Engineer: What surface of the target does this binder cover?

Analyst: A patch of strands and loops, with acidic and aromatic side chains, on a SecDF P1 head subdomain domain-containing protein from Nonlabens. No binder here has been made or tested, so structures and binding effects alike are predictions.

Engineer: The binder is a nanobody, and both chains are numbered sequentially.

Target: MIKSTFLILLFITLNGCSIFNKKELHLNGHTVEQAENINKTTGKFVDGIYTESVNETSLSHTLEYSPENFYFINYTPVIVARDFKHLSREVSPIGDPVITVELHESAHDKWYEATKKAFQNKSPLFVIVNGKVVSAPMVNSGPISGGRLQISGDFTMDQVSDIIAGIKERNSKI

Starting binder, our initial baseline: DVQLQASGGGSVQAGGSLRLSCVASQNVFEKLIAGWYRQVPGSQRERVALIRGRLINKAGSVEGRFTISRDNAKNSIYLQMNNLKPEDSAVYYCRAFGTGDYWGQGTQVTVSS

Modelled complex:
Amino acid sequence: MIKSTFLILLFITLNGCSIFNKKELHLNGHTVEQAENINKTTGKFVDGIYTESVNETSLSHTLEYSPENFYFINYTPVIVARDFKHLSREVSPIGDPVITVELHESAHDKWYEATKKAFQNKSPLFVIVNGKVVSAPMVNSGPISGGRLQISGDFTMDQVSDIIAGIKERNSKI
Amino acid sequence: DVQLQASGGGSVQAGGSLRLSCVASQNVFEKLIAGWYRQVPGSQRERVALIRGRLINKAGSVEGRFTISRDNAKNSIYLQMNNLKPEDSAVYYCRAFGTGDYWGQGTQVTVSS
């Protein structure tokens, strides 16, 4: 009886871990000045965040999210698609689908000033996507620093995904 | 020429109510943007509430307290003002605008503490 003992060395190789990072957006959307000119010329507002006009120089309303209301919205956006650093589909603390937006640092000051004015004036800010007001949030707690916001509405998760994809598509080909 | 006549102003204590009326000499409220503005002396005239067809525009400061309505048979618009506050004190003007631009003479609202 010959007992042979073979020592088998088992090599366990670890494959590299993929680190999932949020990729920053660098969209080639319109500048604020270009967006203003397009809005004035066509009346179909480019994607962005807008303030309420005190003058009756522009008129926009949508039936999709505010069927009983109309608004006067400044032709000049505060935020354009170029300002978006991240757009993500998230769920609010109360379970509602939302779009979480992070702005590039270059837009933080103008976002702060716009939210300060909206807070002082008790006026909403207007989120326009594909020429329609999709959200009109109030600023309830004072001006917003740090360039973050959540866009809420009566959205499904699929609608949030479509909005994000549409923003990226419309603003990648300028 | 179109004339607008505003009425219904007065003095009330805070928490009170008033109803403003504006009568047009012609049928302008059906097809135009129509509504109410207010002005405190030394300040800019401020939009309060507008109606366009069935659509409403209201200032945030009056949301839940003021209601605009229109009666086309009487060539009139109205502003029901509830839960009045001292900061609502102003001269209130009615307006109709679009293809024309018509202003009423104004009516004073004074809300005391």

How do they meet?

Analyst: In the binder's CDR2, Leu50 rests on target Phe72, while Arg52, Leu55 and Asn57 lie against target Phe70. Binder Ile56 pairs its backbone with target Glu68 and Phe70. Binder Tyr37, Arg47, Arg95 and Phe97 gather around target Glu56.

Engineer: Imagine the binder with p.Arg54Trp, p.Leu55Asn and p.Ile56Leu. How would its affinity compare?

Analyst: Far lower, by prediction, with no reliable pose. Arg54 only grazes target Glu68, but Leu55 covers Glu68 and Phe70, which a short, polar asparagine may do poorly. The three effects can't be separated.

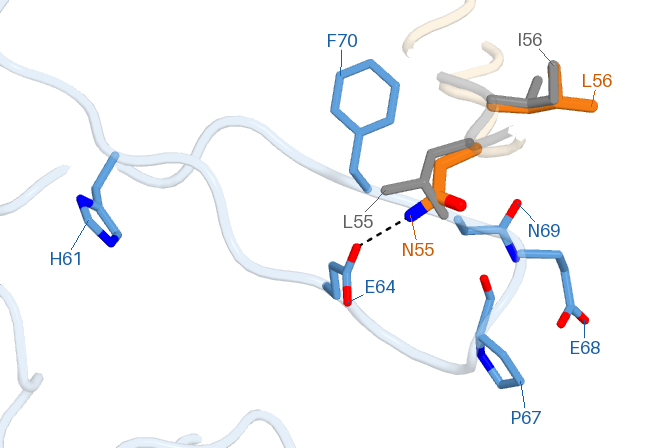
Substitutions p.Leu55Asn and p.Ile56Leu near target Glu68 and Phe70, with old side chains gray, new ones orange and target residues blue. Each close-up shows one of several predicted models, with close polar atoms joined by dashes; the description keeps to bonds found in a majority of the models.

Engineer: What consequence does p.Leu55Ile alone have?

Analyst: Predicted binding becomes much weaker, and the pose is uncertain. Isoleucine is just as greasy but branches next to the backbone, so shape probably matters against target Glu68 and Phe70.

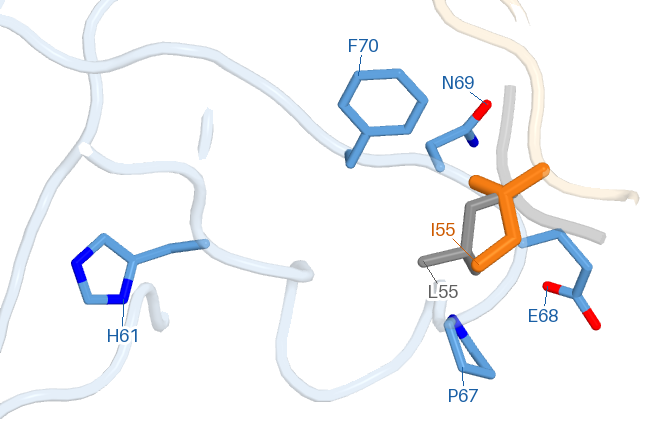
Substitution p.Leu55Ile beside target Glu68 and Phe70.

Engineer: Does a variant with p.Arg52Ser, p.Leu55Val and p.Phe97Trp outperform the baseline?

Analyst: No, it is predicted to underperform badly and finds no dependable pose. Two side chains on target Phe70 shorten, and the ring against target Glu56 grows. Valine branches like isoleucine, making it one suspect.

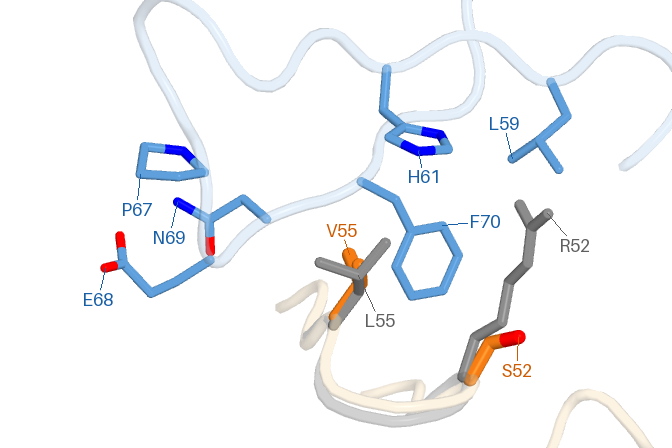
Substitutions p.Leu55Val and p.Arg52Ser near target Glu68 and Phe70, with the variant laid onto the baseline's pose.

Engineer: What affinity change is expected from p.Arg52Asn, p.Arg95Asn and p.Phe97Tyr?

Analyst: A large predicted decrease, without a trustworthy pose. Asparagine has less reach toward target Phe70 and cannot replace the salt bridge from CDR3's Arg95 to target Glu56. Either could matter, as could tyrosine's added hydroxyl.

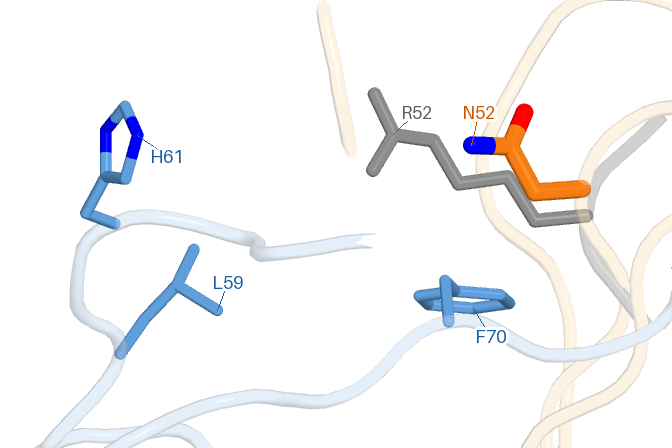
Substitution p.Arg52Asn near target Leu59, His61 and Phe70.

Engineer: Tell me whether p.Arg52Tyr, p.Ile56Arg and p.Asn57Ser affect binding.

Analyst: They seem to: modelled binding weakens sharply, leaving no clear pose. All three original residues touch target Phe70, with Asn57 also hydrogen-bonding to its backbone. Serine may be too short to take over, though this step can't isolate that.

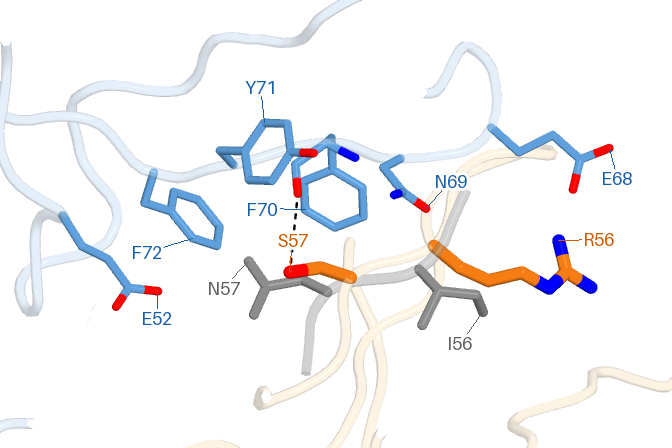
Substitutions p.Ile56Arg and p.Asn57Ser along target Glu68 to Phe72.

Engineer: Suppose only p.Phe97Val differs from the baseline. How does affinity compare?

Analyst: It is predicted to be lower. Phe97 lies against target Glu56, whereas valine makes no lasting contact, and binder Arg47 loses its salt bridge to that glutamate. The ring may help organize this corner.

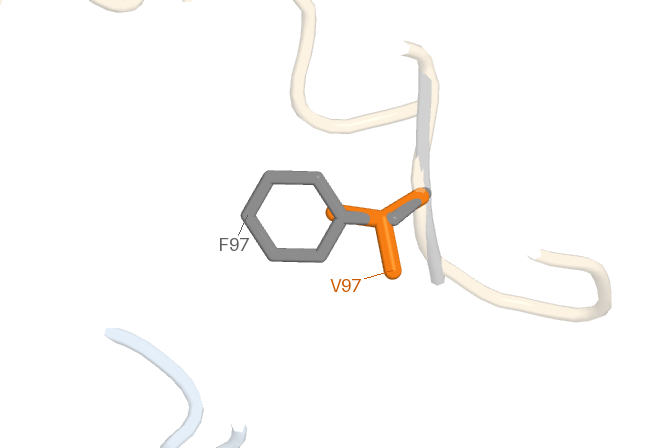
Substitution p.Phe97Val, with the old binder laid onto the new pose and no target residue close enough to draw.

Engineer: What does p.Arg54Tyr do to binding?

Analyst: Predicted binding is essentially unchanged. Arginine and tyrosine both merely brush target Glu68, so the charge seems to contribute little. The baseline stays.

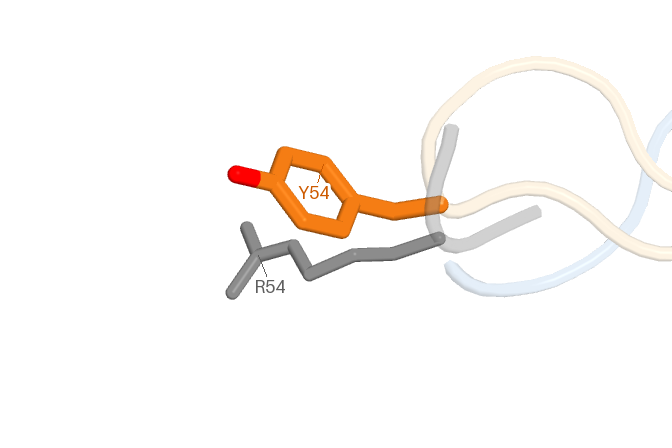
Substitution p.Arg54Tyr, with no target residue close enough to draw.

Engineer: Would p.Leu50Ile beat the baseline?

Analyst: No, it falls far behind in the prediction, with no convincing pose. Leu50 rests on target Phe72, and moving the branch toward the backbone may crowd the binder's approach to that ring.

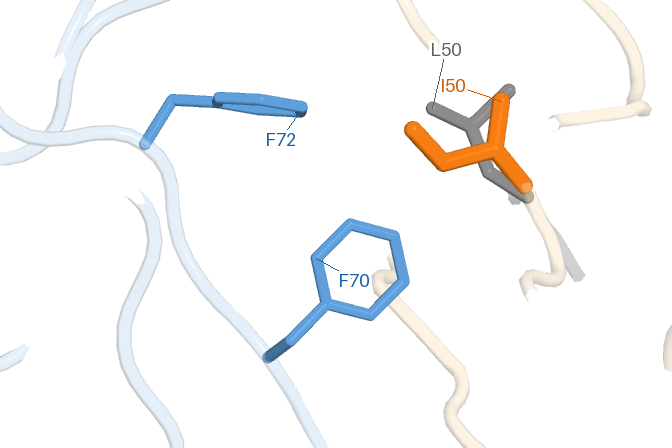
Substitution p.Leu50Ile beside target Phe70 and Phe72.

Engineer: What should we expect from p.Arg52Ser, p.Arg54Phe and p.Asn57Thr?

Analyst: A steep drop in computed affinity, and an unresolved pose. Position 54 has already tolerated a ring, so suspicion falls more on the two shorter replacements facing target Phe70.

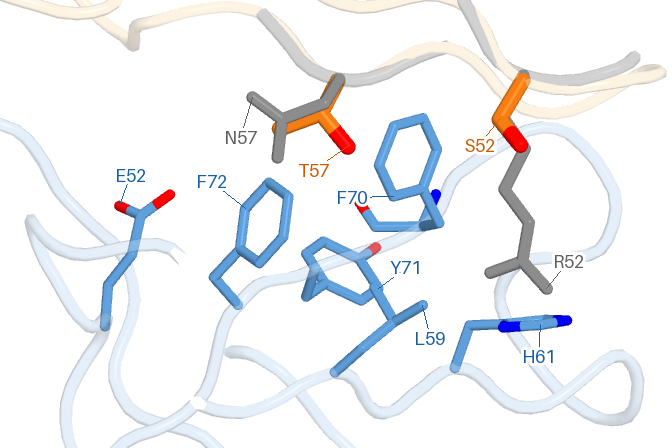
Substitutions p.Asn57Thr and p.Arg52Ser near target Phe70 and Phe72, with the variant laid onto the baseline's pose.

Engineer: Do p.Ile51Arg, p.Arg52Gly and p.Asn57Arg affect binding?

Analyst: Apparently: predicted binding is far weaker, with no settled pose. Ile51 hardly reaches target Phe70, but glycine removes a side chain covering it, and Arg57 brings bulk and charge to where asparagine bonds to its backbone. The cause remains open.

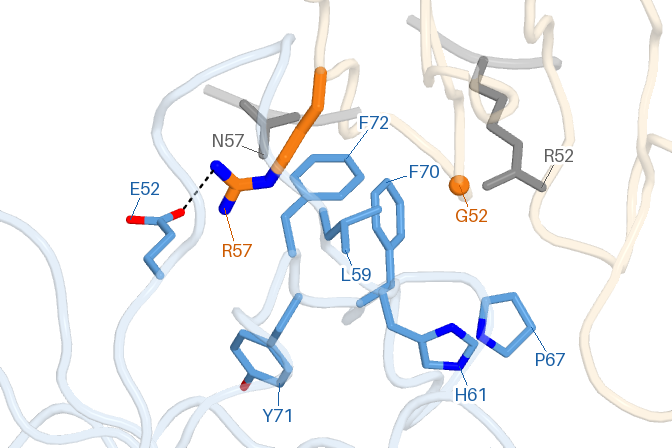
Substitutions p.Asn57Arg and p.Arg52Gly near target Phe70 and Phe72.

Engineer: Picture the baseline with p.Arg52Lys, p.Leu55Arg and p.Ile56Thr. How does it compare?

Analyst: Predicted affinity is comparable, so the baseline stays. Lys52 still lies on target Phe70, and Thr56 keeps the backbone pairing. Arg55 stretches along target Pro67 to Phe70, hydrogen-bonding to the backbones of Pro67 and Asn69. Long, flexible side chains seem able to supply the packing even with charged tips.

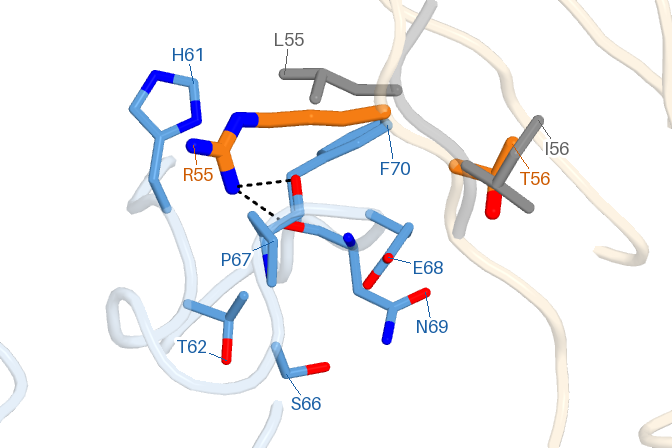
Substitutions p.Leu55Arg and p.Ile56Thr along target Pro67 to Phe70.

Engineer: What follows from p.Ile51Ser, p.Arg52His and p.Asn57Asp?

Analyst: Much weaker modelled binding, with no credible pose. All three sites border target Phe70. Aspartate lacks asparagine's side-chain hydrogen-bond donor and adds negative charge near an acidic surface, which is one possible explanation.

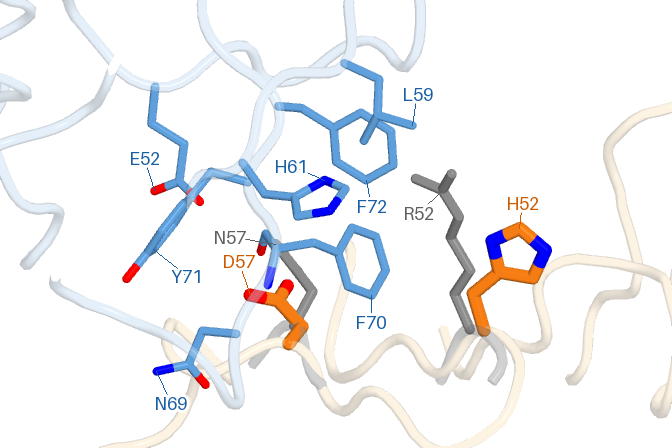
Substitutions p.Asn57Asp and p.Arg52His near target Glu52 and Phe70, with the variant laid onto the baseline's pose.

Engineer: Is a variant with p.Arg52Tyr, p.Leu55Gln and p.Ile56Val ahead of the baseline?

Analyst: No, it is predicted to underperform. Tyr52 keeps contact with target Phe70 and adds Leu59. Gln55 still covers Glu68 and Phe70, adding hydrogen bonds to target Thr62 and the Pro67 backbone, and Val56 keeps the pairing. These contacts don't explain the decline.

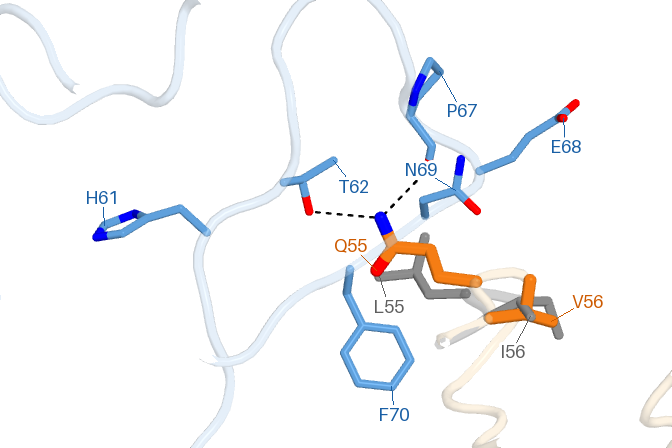
Substitutions p.Leu55Gln and p.Ile56Val near target Thr62 and Pro67 to Phe70.

Engineer: What change in affinity is expected for p.Leu50Ala?

Analyst: A predicted increase, making this the new baseline. Alanine only skims target Phe70 and Phe72, but binder Asn57 and Phe97 now both reach Phe72. Trimming position 50 probably lets that ring settle closer, which fits the crowding suggested for isoleucine.

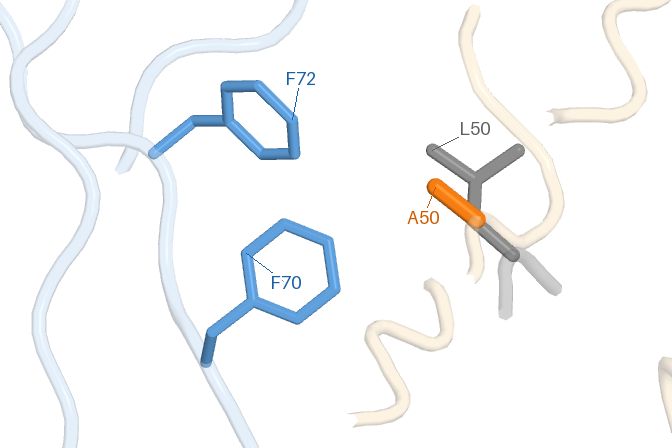
Substitution p.Leu50Ala beside target Phe70 and Phe72.

Engineer: Tell me whether adding p.Ile56Trp, p.Asn57Met and p.Phe97Leu affects binding.

Analyst: It seems to: predicted binding improves, and all three carry forward. Trp56 keeps the backbone pairing and adds packing and a backbone hydrogen bond with target Asn69. Met57 gives up asparagine's hydrogen bond but lies against both Phe70 and Phe72, a natural setting for a flexible, nonpolar chain.

Leu97 loses the old ring's contacts with target Glu56 and Phe72. Meanwhile, binder Gln44 meets target Asn55, and binder Arg45 pairs its backbone with Glu56. No single substitution can take the credit.

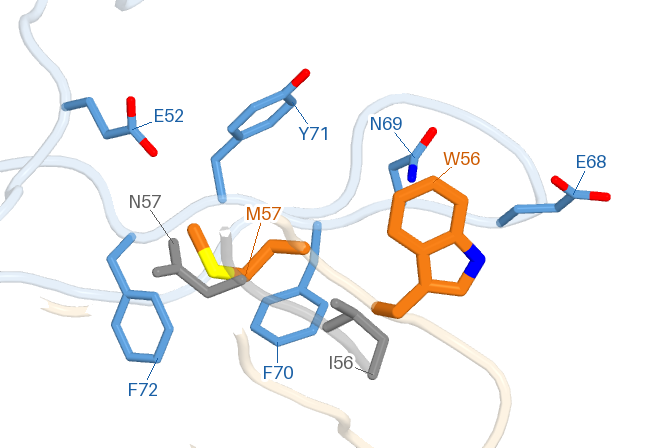
Substitutions p.Ile56Trp and p.Asn57Met along target Glu68 to Phe72.

Engineer: Which design is best overall?

Analyst: The one combining p.Leu50Ala, p.Ile56Trp, p.Asn57Met and p.Phe97Leu. It is predicted to bind far better than the start, with a confidently modelled interface.

Its sequence: DVQLQASGGGSVQAGGSLRLSCVASQNVFEKLIAGWYRQVPGSQRERVAAIRGRLWMKAGSVEGRFTISRDNAKNSIYLQMNNLKPEDSAVYYCRALGTGDYWGQGTQVTVSS

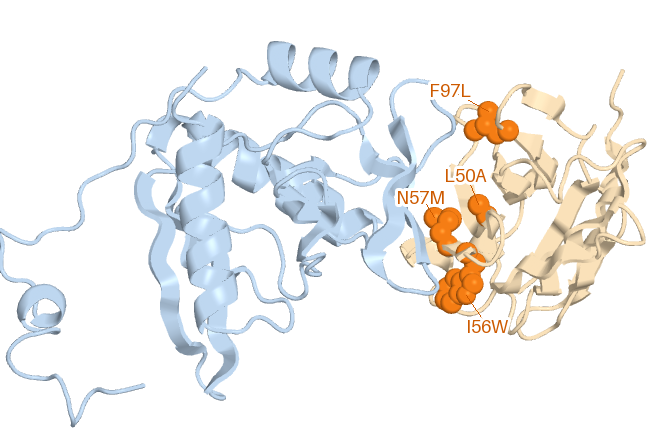
The final complex, target pale blue and binder pale orange, with side chains that differ from the start as orange spheres.

Engineer: So what does this target want from a binder?

Analyst: The predictions favor covering target Phe70 and Phe72 while pairing backbones with Glu68 and Phe70. On the binder, that means a small residue at 50, leucine or perhaps a long, flexible chain at 55, and Trp56 with Met57, supported only as a set with Leu97. Position 52 seems to need length: in the final model its arginine covers Phe70 and bonds to target Thr62 and Glu64.

The framework helps too. Binder Gln44, Arg45 and Arg47 hold target Ser53 to Glu56, largely through backbone hydrogen bonds, and binder Glu63 forms a salt bridge with target Lys122. Binder position 54 appears tolerant.

The predictions disfavor isoleucine at 50 or 55 and, in the starting design, valine at 97. Short residues at 52 also look risky, although they appear only alongside other substitutions.